# Tuning a nanobody against ParE, side chain by side chain

The target is ParE, a plasmid stabilization system protein from Flavobacterium: MYNLHFIKEALLDIEETVLWYEEQRSGLSYDFELCLEAGLNKISRNPSSFQKRYKSVKILFISRFPYGIHYIINDEKISIIGVFHTSRSPRNWEFRLNSPL

The starting binder is a 121-residue nanobody: QVQLVETGGGLVQPGGSLRLSCTASGFRMDFLIMNWVRQAPGKGLEWLSGIQGLTGTTYYADSVKGRFTISRDNAKNTLYLQMNSLQPDDTAVYFCARLLKTRTKVRYNYWGQGTQVTVSS

Co-folded model of the target and the binder:
């Protein structure tokens, strides 16, 4: 099982999405958090089992919500670089590949 | 309905210890930044400690580093503050609070009612 590292922008993505769902309906952000947790656990257990989508970035699409967890693997380090709505273009987050860890 | 409830305060002699608890309902603390903040009589709010739920990273104000330990039990949705070597200037109402931090907003958006800690001979 691998430890997950989060870049600052990915933490902000998560907090902004949770806030957005809190504002839509009571309880919806709680459900999003559960589905996100399940996705993060899948990545931690089997990080190489998901297909590369753009350059070295892998994406896991979470259940029930239209979001993908974007991550990279360098050696045995998994870095979560974003959590984006599935309508987002890869160009909107490509610059995050150069962020310091 | 979001609620934060602090317990564990009380009267303690200098050098003593207390453990505060904060139980959340209506949201999960394991994804968010949770904090302990205190307000001494006649003073403003003082941030003490925080924990990032996803990374487990802990942060401490210099005034409490080495004496206070923040922790959590995600299964119980509960935040803890172990306070050791308490001194009279630690006397305050202690609050747990959720920090909301986005690219455009930074505020504590949920607060408990607080628990009184009094350090006196």
């Amino acid at each position: 099982m691998y430890n997950l590292h989060f870049i600052k922008e990915a933490l902000l993505d998560i907090e902004e999405t949770v806030l957005w769902y809190e504002e839509q309906r009571s309880g919806l952000s709680y459900d999003f958090e559960l589905c996100l947790e399940a996705g993060l656990n899948k990545i931690s257990r089997n990080p190489s089992s998901f297909q590369k989508r753009y350059k070295s970035v892998k994406i896991l699409f979470i259940s029930r919500f239209p979001y993908g967890i974007h991550y990279i693997i360098n050696d045995e380090k998994i870095s979560i670089i974003g959590v984006f709505h599935t309508s987002r273009s890869p160009r909107n987050w490509e610059f995050r590949l150069n962020s310091p860890l | 309905q979001v609620q934060l409830v602090e317990t564990g305060g009380g009267l303690v002699q200098p050098g003593g210890s207390l453990r505060l608890s904060c139980t959340a309902s209506g949201f999960r603390m394991d994804f968010l930044i949770m904090n302990w903040v205190r307000q001494a009589p006649g003073k403003g709010l003082e941030w003490l400690s925080g924990i990032q739920g996803l990374t487990g990273t802990t942060y401490y104000a210099d005034s409490v580093k080495g004496r206070f330990t923040i922790s959590r039990d995600n299964a119980k949705n509960t935040l803890y503050l172990q306070m050791n070597s308490l001194q009279p200037d630690d006397t305050a109402v202690y609050f747990c609070a959720r920090l909301l931090k986005t690219r455009t907003k930074v505020r504590y958006n949920y607060w408990g009612q607080g628990t009184q800690v009094t350090v006196s001979s």

The site is mostly helical. ParE presents acidic residues, including Glu15, Glu16, Glu33 and Glu37, alongside hydrophobic ones such as Leu11, Ile14, Leu19 and Leu36. The nanobody meets them with its loops CDR1, CDR2 and CDR3. Numbering is sequential along each chain, with no antibody scheme.

Every structure and binding effect here is computed rather than measured. Each mutant is built on the running best and compared with it.

## 1. K105V

In the K105V mutant, the binder's predicted hold on ParE is essentially unchanged. Lys105 in CDR3 forms a salt bridge with the target's Glu23, while valine finds no lasting partner. The bridge appears dispensable, and the starting design remains the running best.

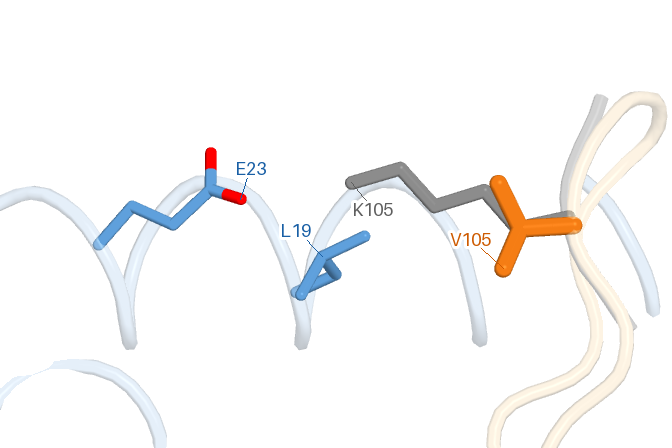
K105V near ParE's Leu19 and Glu23, with the old side chain gray, the new one orange and target residues blue. Throughout, dashed lines are the polar contacts of just the one model drawn; the text counts only contacts that most of the models share.

## 2. Y110N

Per the model, Y110N probably does not alter affinity. Tyr110 in CDR3 only grazes ParE's Glu22, whereas asparagine hydrogen-bonds to its Tyr30. The binder's Arg98 also trades its salt bridge with Glu22 for hydrogen bonds to the target's Ser29 and Tyr30. Gains and losses may cancel, and the change is not kept.

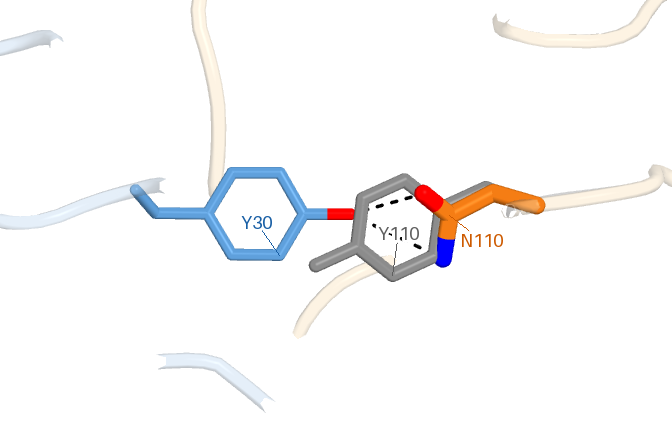
Y110N beside ParE's Tyr30, with the old binder laid onto the new pose.

## 3. R103K

Binding-wise, the R103K mutant is predicted to be impaired. Arg103 in CDR3 forms salt bridges with ParE's Glu9, Asp13 and Glu16, hydrogen-bonds to the Glu9 backbone and lies against Leu12. Lysine keeps the charge but lacks arginine's broad, hydrogen-bonding tip. The mutant cannot be placed reliably on the target, so the cause is uncertain.

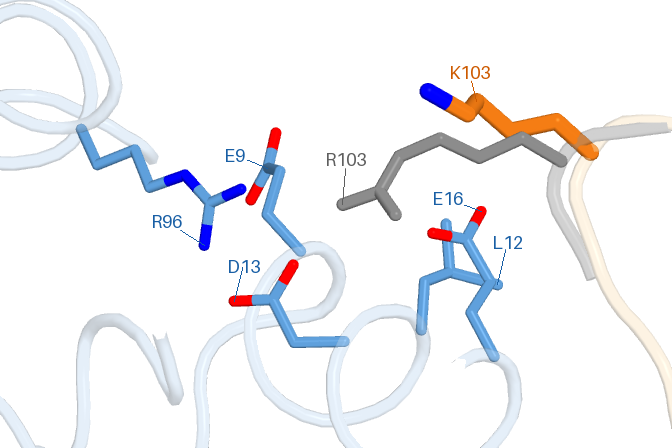
R103K with ParE's Glu9, Leu12, Asp13, Glu16 and Arg96.

## 4. R103Y

Should the binder carry R103Y, its affinity is expected to fall. Tyrosine brings a bulky, neutral ring to a position facing acidic residues, which may be a poor fit. Again there is no trustworthy bound structure to confirm that. Arg103 stays.

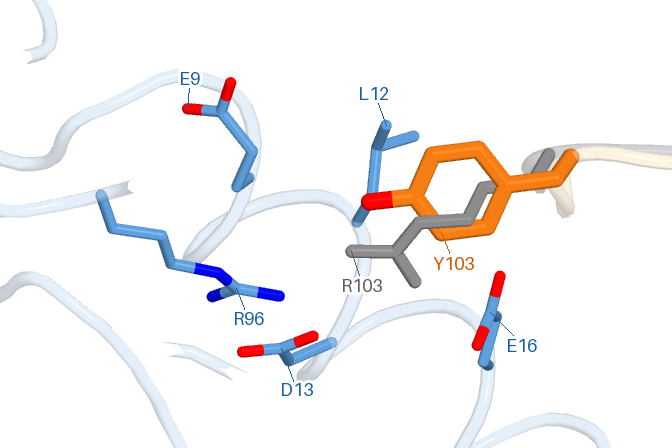
R103Y with ParE's Glu9, Leu12, Asp13, Glu16 and Arg96.

## 5. D30N and K105E

With D30N and K105E together, the binder's modelled hold is stronger. Asp30 in CDR1 puts a negative charge near ParE's Glu37, and asparagine removes that charge while making only glancing contact. Glu105 gives up the bridge to the target's Glu23 and has no steady replacement. Elsewhere, the binder's Arg28 gains a backbone hydrogen bond with ParE's Glu33, and its Phe31 reaches ParE's Ile14.

Relief of repulsion is a plausible explanation, though neither change is tested alone. Both enter the running best.

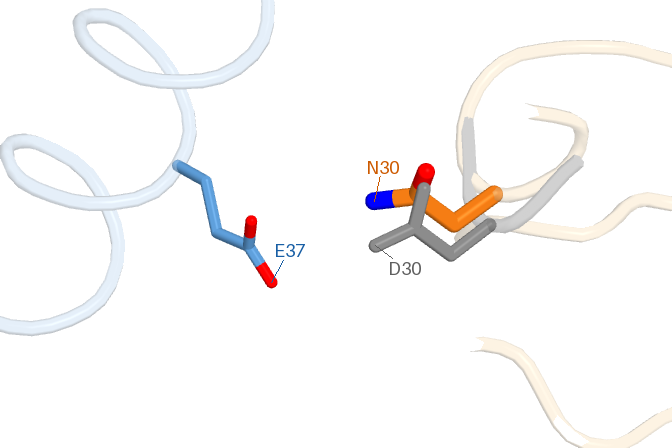
D30N beside ParE's Glu37.

## 6. F31I and Q52E

Per the model, pairing F31I with Q52E probably leaves affinity where it is. Phe31 in CDR1 nestles against ParE's Ile14, Glu33, Leu36, Glu37 and Leu40, of which isoleucine keeps only Glu33. In CDR2, Gln52 hydrogen-bonds to the target's Glu15, while glutamate merely brushes its Leu11.

Other binder residues may compensate: Asn30 gains a hydrogen bond to ParE's Glu37, and Leu54 settles against ParE's Leu11 and Ile14. Neither change is kept.

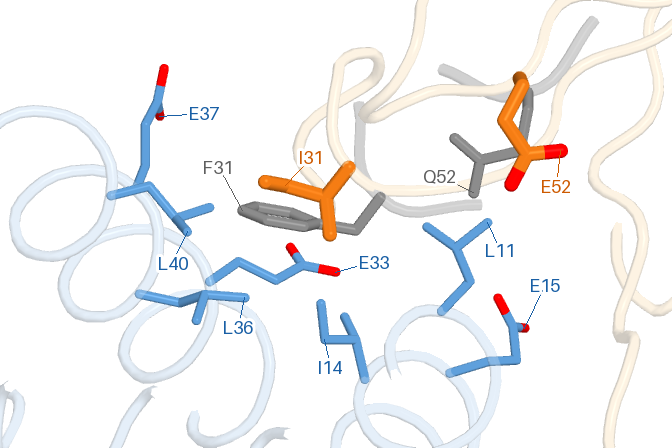
F31I and Q52E with ParE's Leu11, Ile14, Glu15, Glu33, Leu36, Glu37 and Leu40.

## 7. N30I

Predicted binding improves in the N30I mutant. Like asparagine, isoleucine hardly touches ParE's Glu37, so direct contacts do not explain the gain. The binder's Leu54 now rests on the target's Leu11, which could reflect a subtle shift in how the loops sit. Ile30 is carried forward.

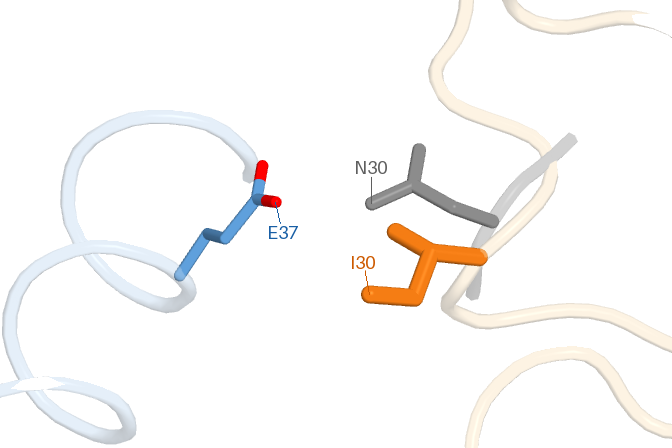
N30I beside ParE's Glu37.

## 8. R28G

Should the binder carry R28G, its affinity is expected to fall sharply. Arg28 in CDR1 lies along ParE's Tyr30 and Glu33 and forms a salt bridge with Glu37. Glycine retains only the backbone hydrogen bond with Glu33. Losing both packing and charge pairing likely outweighs the contacts gained elsewhere, so Arg28 stays.

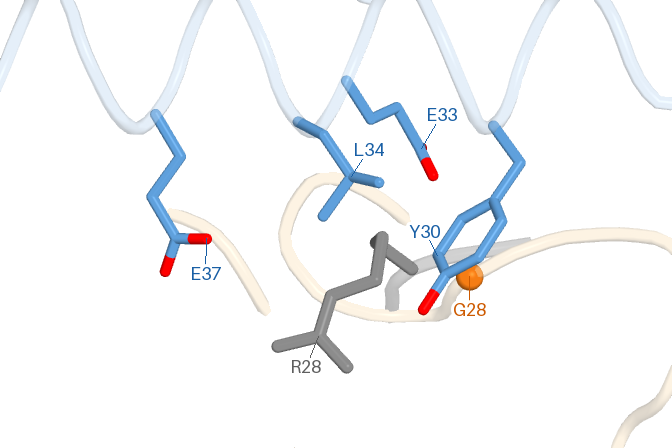
R28G with ParE's Tyr30, Glu33, Leu34 and Glu37.

## 9. F31R

In the F31R mutant, the computed hold on the target is weaker. Arginine makes salt bridges with ParE's Glu15 and Glu33 and touches Ile14 and Val18, but abandons the ring's contacts with Leu36, Glu37 and Leu40. This partly hydrophobic patch seems to suit a nonpolar side chain better, and Phe31 is retained.

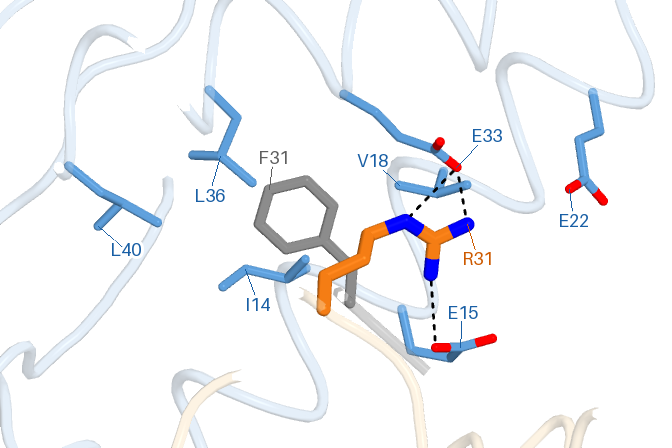
F31R with ParE's Ile14, Glu15, Val18, Glu22, Glu33, Leu36 and Leu40.

## 10. I30R

Per the model, I30R probably lowers affinity. Where isoleucine only skims ParE's Glu37, arginine presses against it and forms a salt bridge, so the contacts do not account for the loss. Perhaps the bridge fails to repay the cost of immobilizing a long side chain and stripping away its water. Ile30 stays.

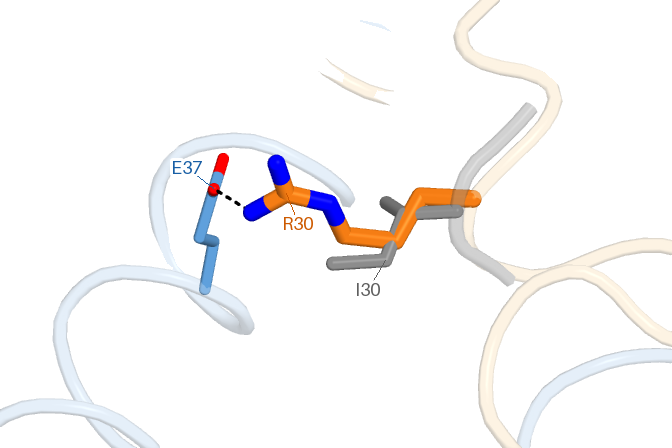
I30R beside ParE's Glu37.

## 11. L32H

Binding-wise, the L32H mutant is predicted to be greatly improved. Leu32 in CDR1 scarcely reaches ParE's Glu15, whereas histidine hydrogen-bonds to its Glu33. A polar ring plausibly suits these acidic neighbors better than leucine's hydrocarbon. The binder's Gln52 also replaces Thr55 against the target's Leu11, and its Leu100 gains contact with ParE's Glu15. His32 joins the running best.

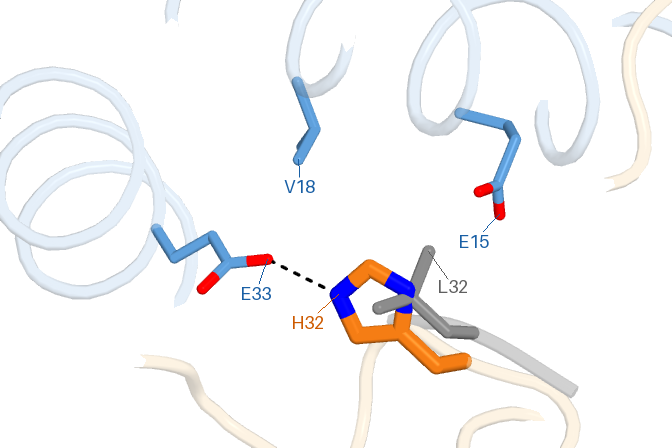
L32H with ParE's Glu15, Val18 and Glu33.

## 12. L100T

With L100T, affinity is expected to hold steady. Leu100 in CDR3 rests on ParE's Glu15 and Leu19, and the smaller threonine keeps only Leu19. The binder's His32 may make up the difference by hydrogen-bonding to the target's Glu15 and touching its Val18. The change is not kept.

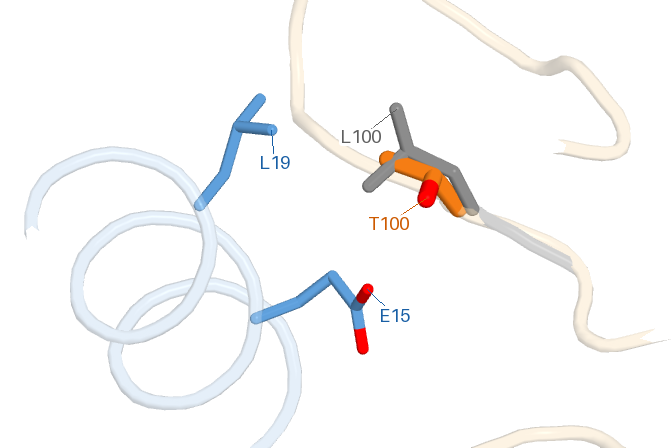
L100T with ParE's Glu15 and Leu19.

## 13. Y110F

In the Y110F mutant, the predicted hold is about the same. Both rings make only marginal contact with ParE's Glu22, suggesting that the tyrosine hydroxyl contributes little. The running best keeps Tyr110.

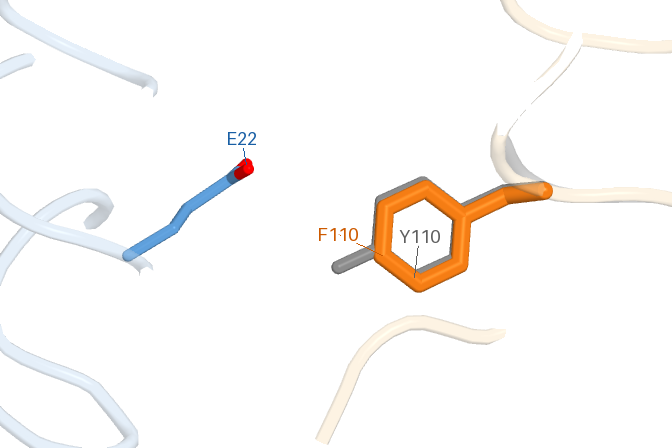
Y110F beside ParE's Glu22.

## 14. L100N

Per the model, L100N probably does not alter affinity. Like threonine, asparagine stays against ParE's Leu19 and lets go of Glu15, while the binder's His32 picks up the target's Glu15 and Val18. Position 100 appears to tolerate small polar residues, but leucine stays.

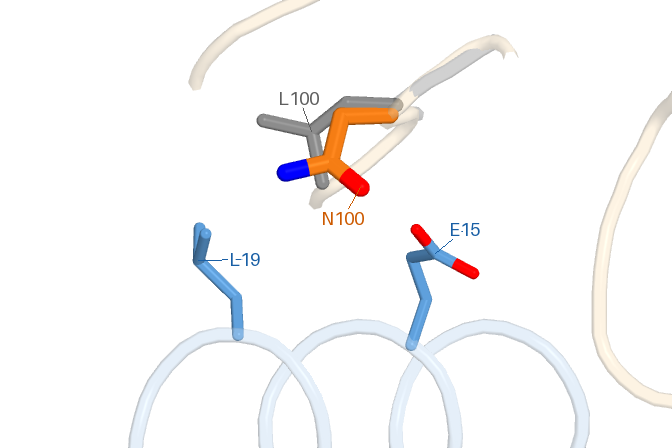
L100N with ParE's Glu15 and Leu19.

## 15. F27M and R103S

In the mutant combining F27M and R103S, predicted binding is about unchanged. At CDR1 position 27, either side chain just brushes ParE's Tyr30 and Glu33. Ser103 loses arginine's salt bridges but hydrogen-bonds to the target's Glu16 through both backbone and side chain.

Those bridges are evidently not essential here, so lost charge pairing is an incomplete explanation for the lysine and tyrosine results. Serine's small size, Met27 or the changes adopted since then could all matter. Neither change is kept.

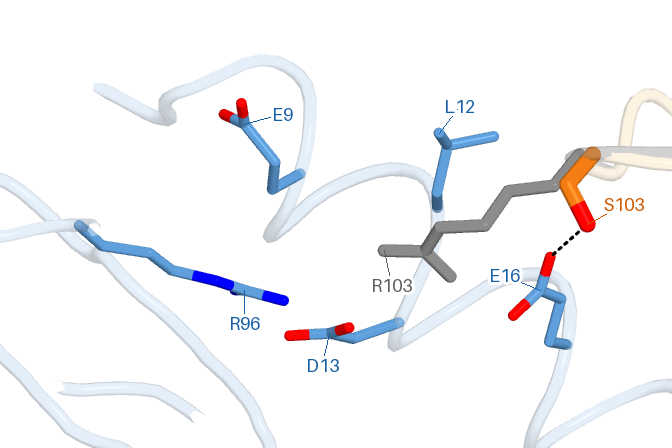
R103S with ParE's Glu9, Leu12, Asp13, Glu16 and Arg96.

## 16. K101V

Should the binder carry K101V, its affinity is expected to stay level. Lys101 in CDR3 lightly touches ParE's Leu12 and Glu15. With valine, both this position's backbone and the binder's His32 hydrogen-bond to Glu15. The added bonds bring no clear benefit, and Lys101 remains.

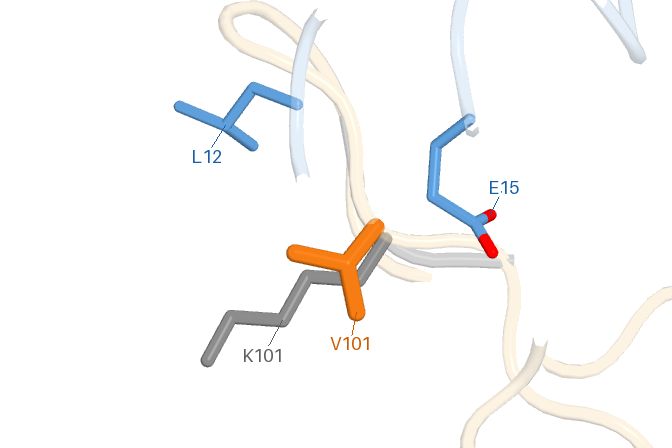
K101V with ParE's Leu12 and Glu15.

## 17. R28H and L100H

With R28H and L100H together, the modelled hold is weaker. His28 preserves the packing against ParE's Tyr30, Glu33 and Leu34 and adds hydrogen bonds, but loses the salt bridge to Glu37. His100 keeps the target's Leu19 and drops Glu15, as threonine and asparagine do without penalty. That points toward the lost bridge, although the pair cannot settle it. Both changes are set aside.

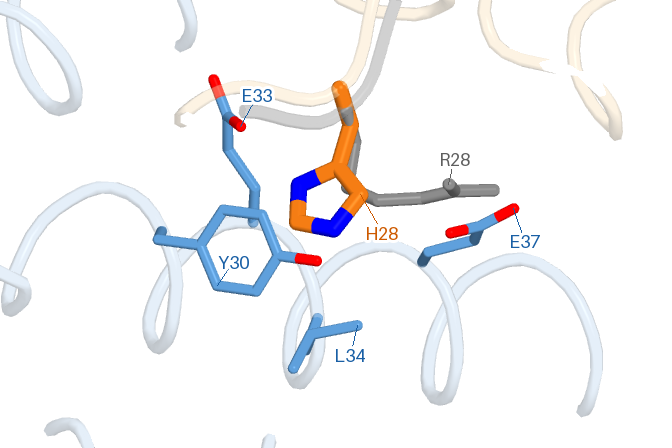
R28H with ParE's Tyr30, Glu33, Leu34 and Glu37.

## What ParE wants from a binder

The best design overall is mutant 11, which carries D30I, L32H and K105E and is predicted to bind far better than the start.

Its sequence is: QVQLVETGGGLVQPGGSLRLSCTASGFRMIFHIMNWVRQAPGKGLEWLSGIQGLTGTTYYADSVKGRFTISRDNAKNTLYLQMNSLQPDDTAVYFCARLLKTRTEVRYNYWGQGTQVTVSS

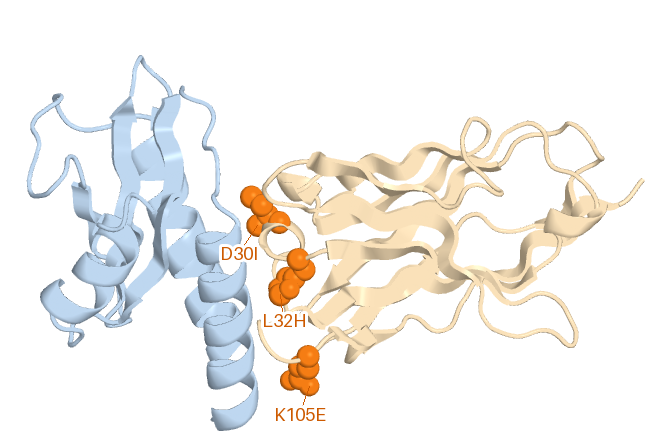
The final complex, with ParE pale blue, the binder pale orange and side chains that differ from the start as orange spheres.

The predictions show their clearest preferences in CDR1. They favor arginine at 28, lying across ParE's helix and pairing with its Glu37. They favor a nonpolar residue at 31, where phenylalanine reaches the target's Ile14, Leu36 and Leu40, and histidine at 32 to hydrogen-bond with its Glu33. At binder position 30, isoleucine fares better than asparagine or arginine.

Beyond CDR1, the binder's Leu54 covers ParE's Phe6 and Leu11, and its Arg98 pairs with ParE's Glu22, though neither is varied. Arg103 suits the acidic cluster around the target's Glu16, with serine tolerated in one paired mutant. Binder positions 100, 101, 105 and 110 are more forgiving.

The predictions disfavor glycine at 28, lysine or tyrosine at 103, arginine at 30 or 31, and possibly a negative charge at 30. Acidic as this site is, a new salt bridge does not by itself improve predicted binding.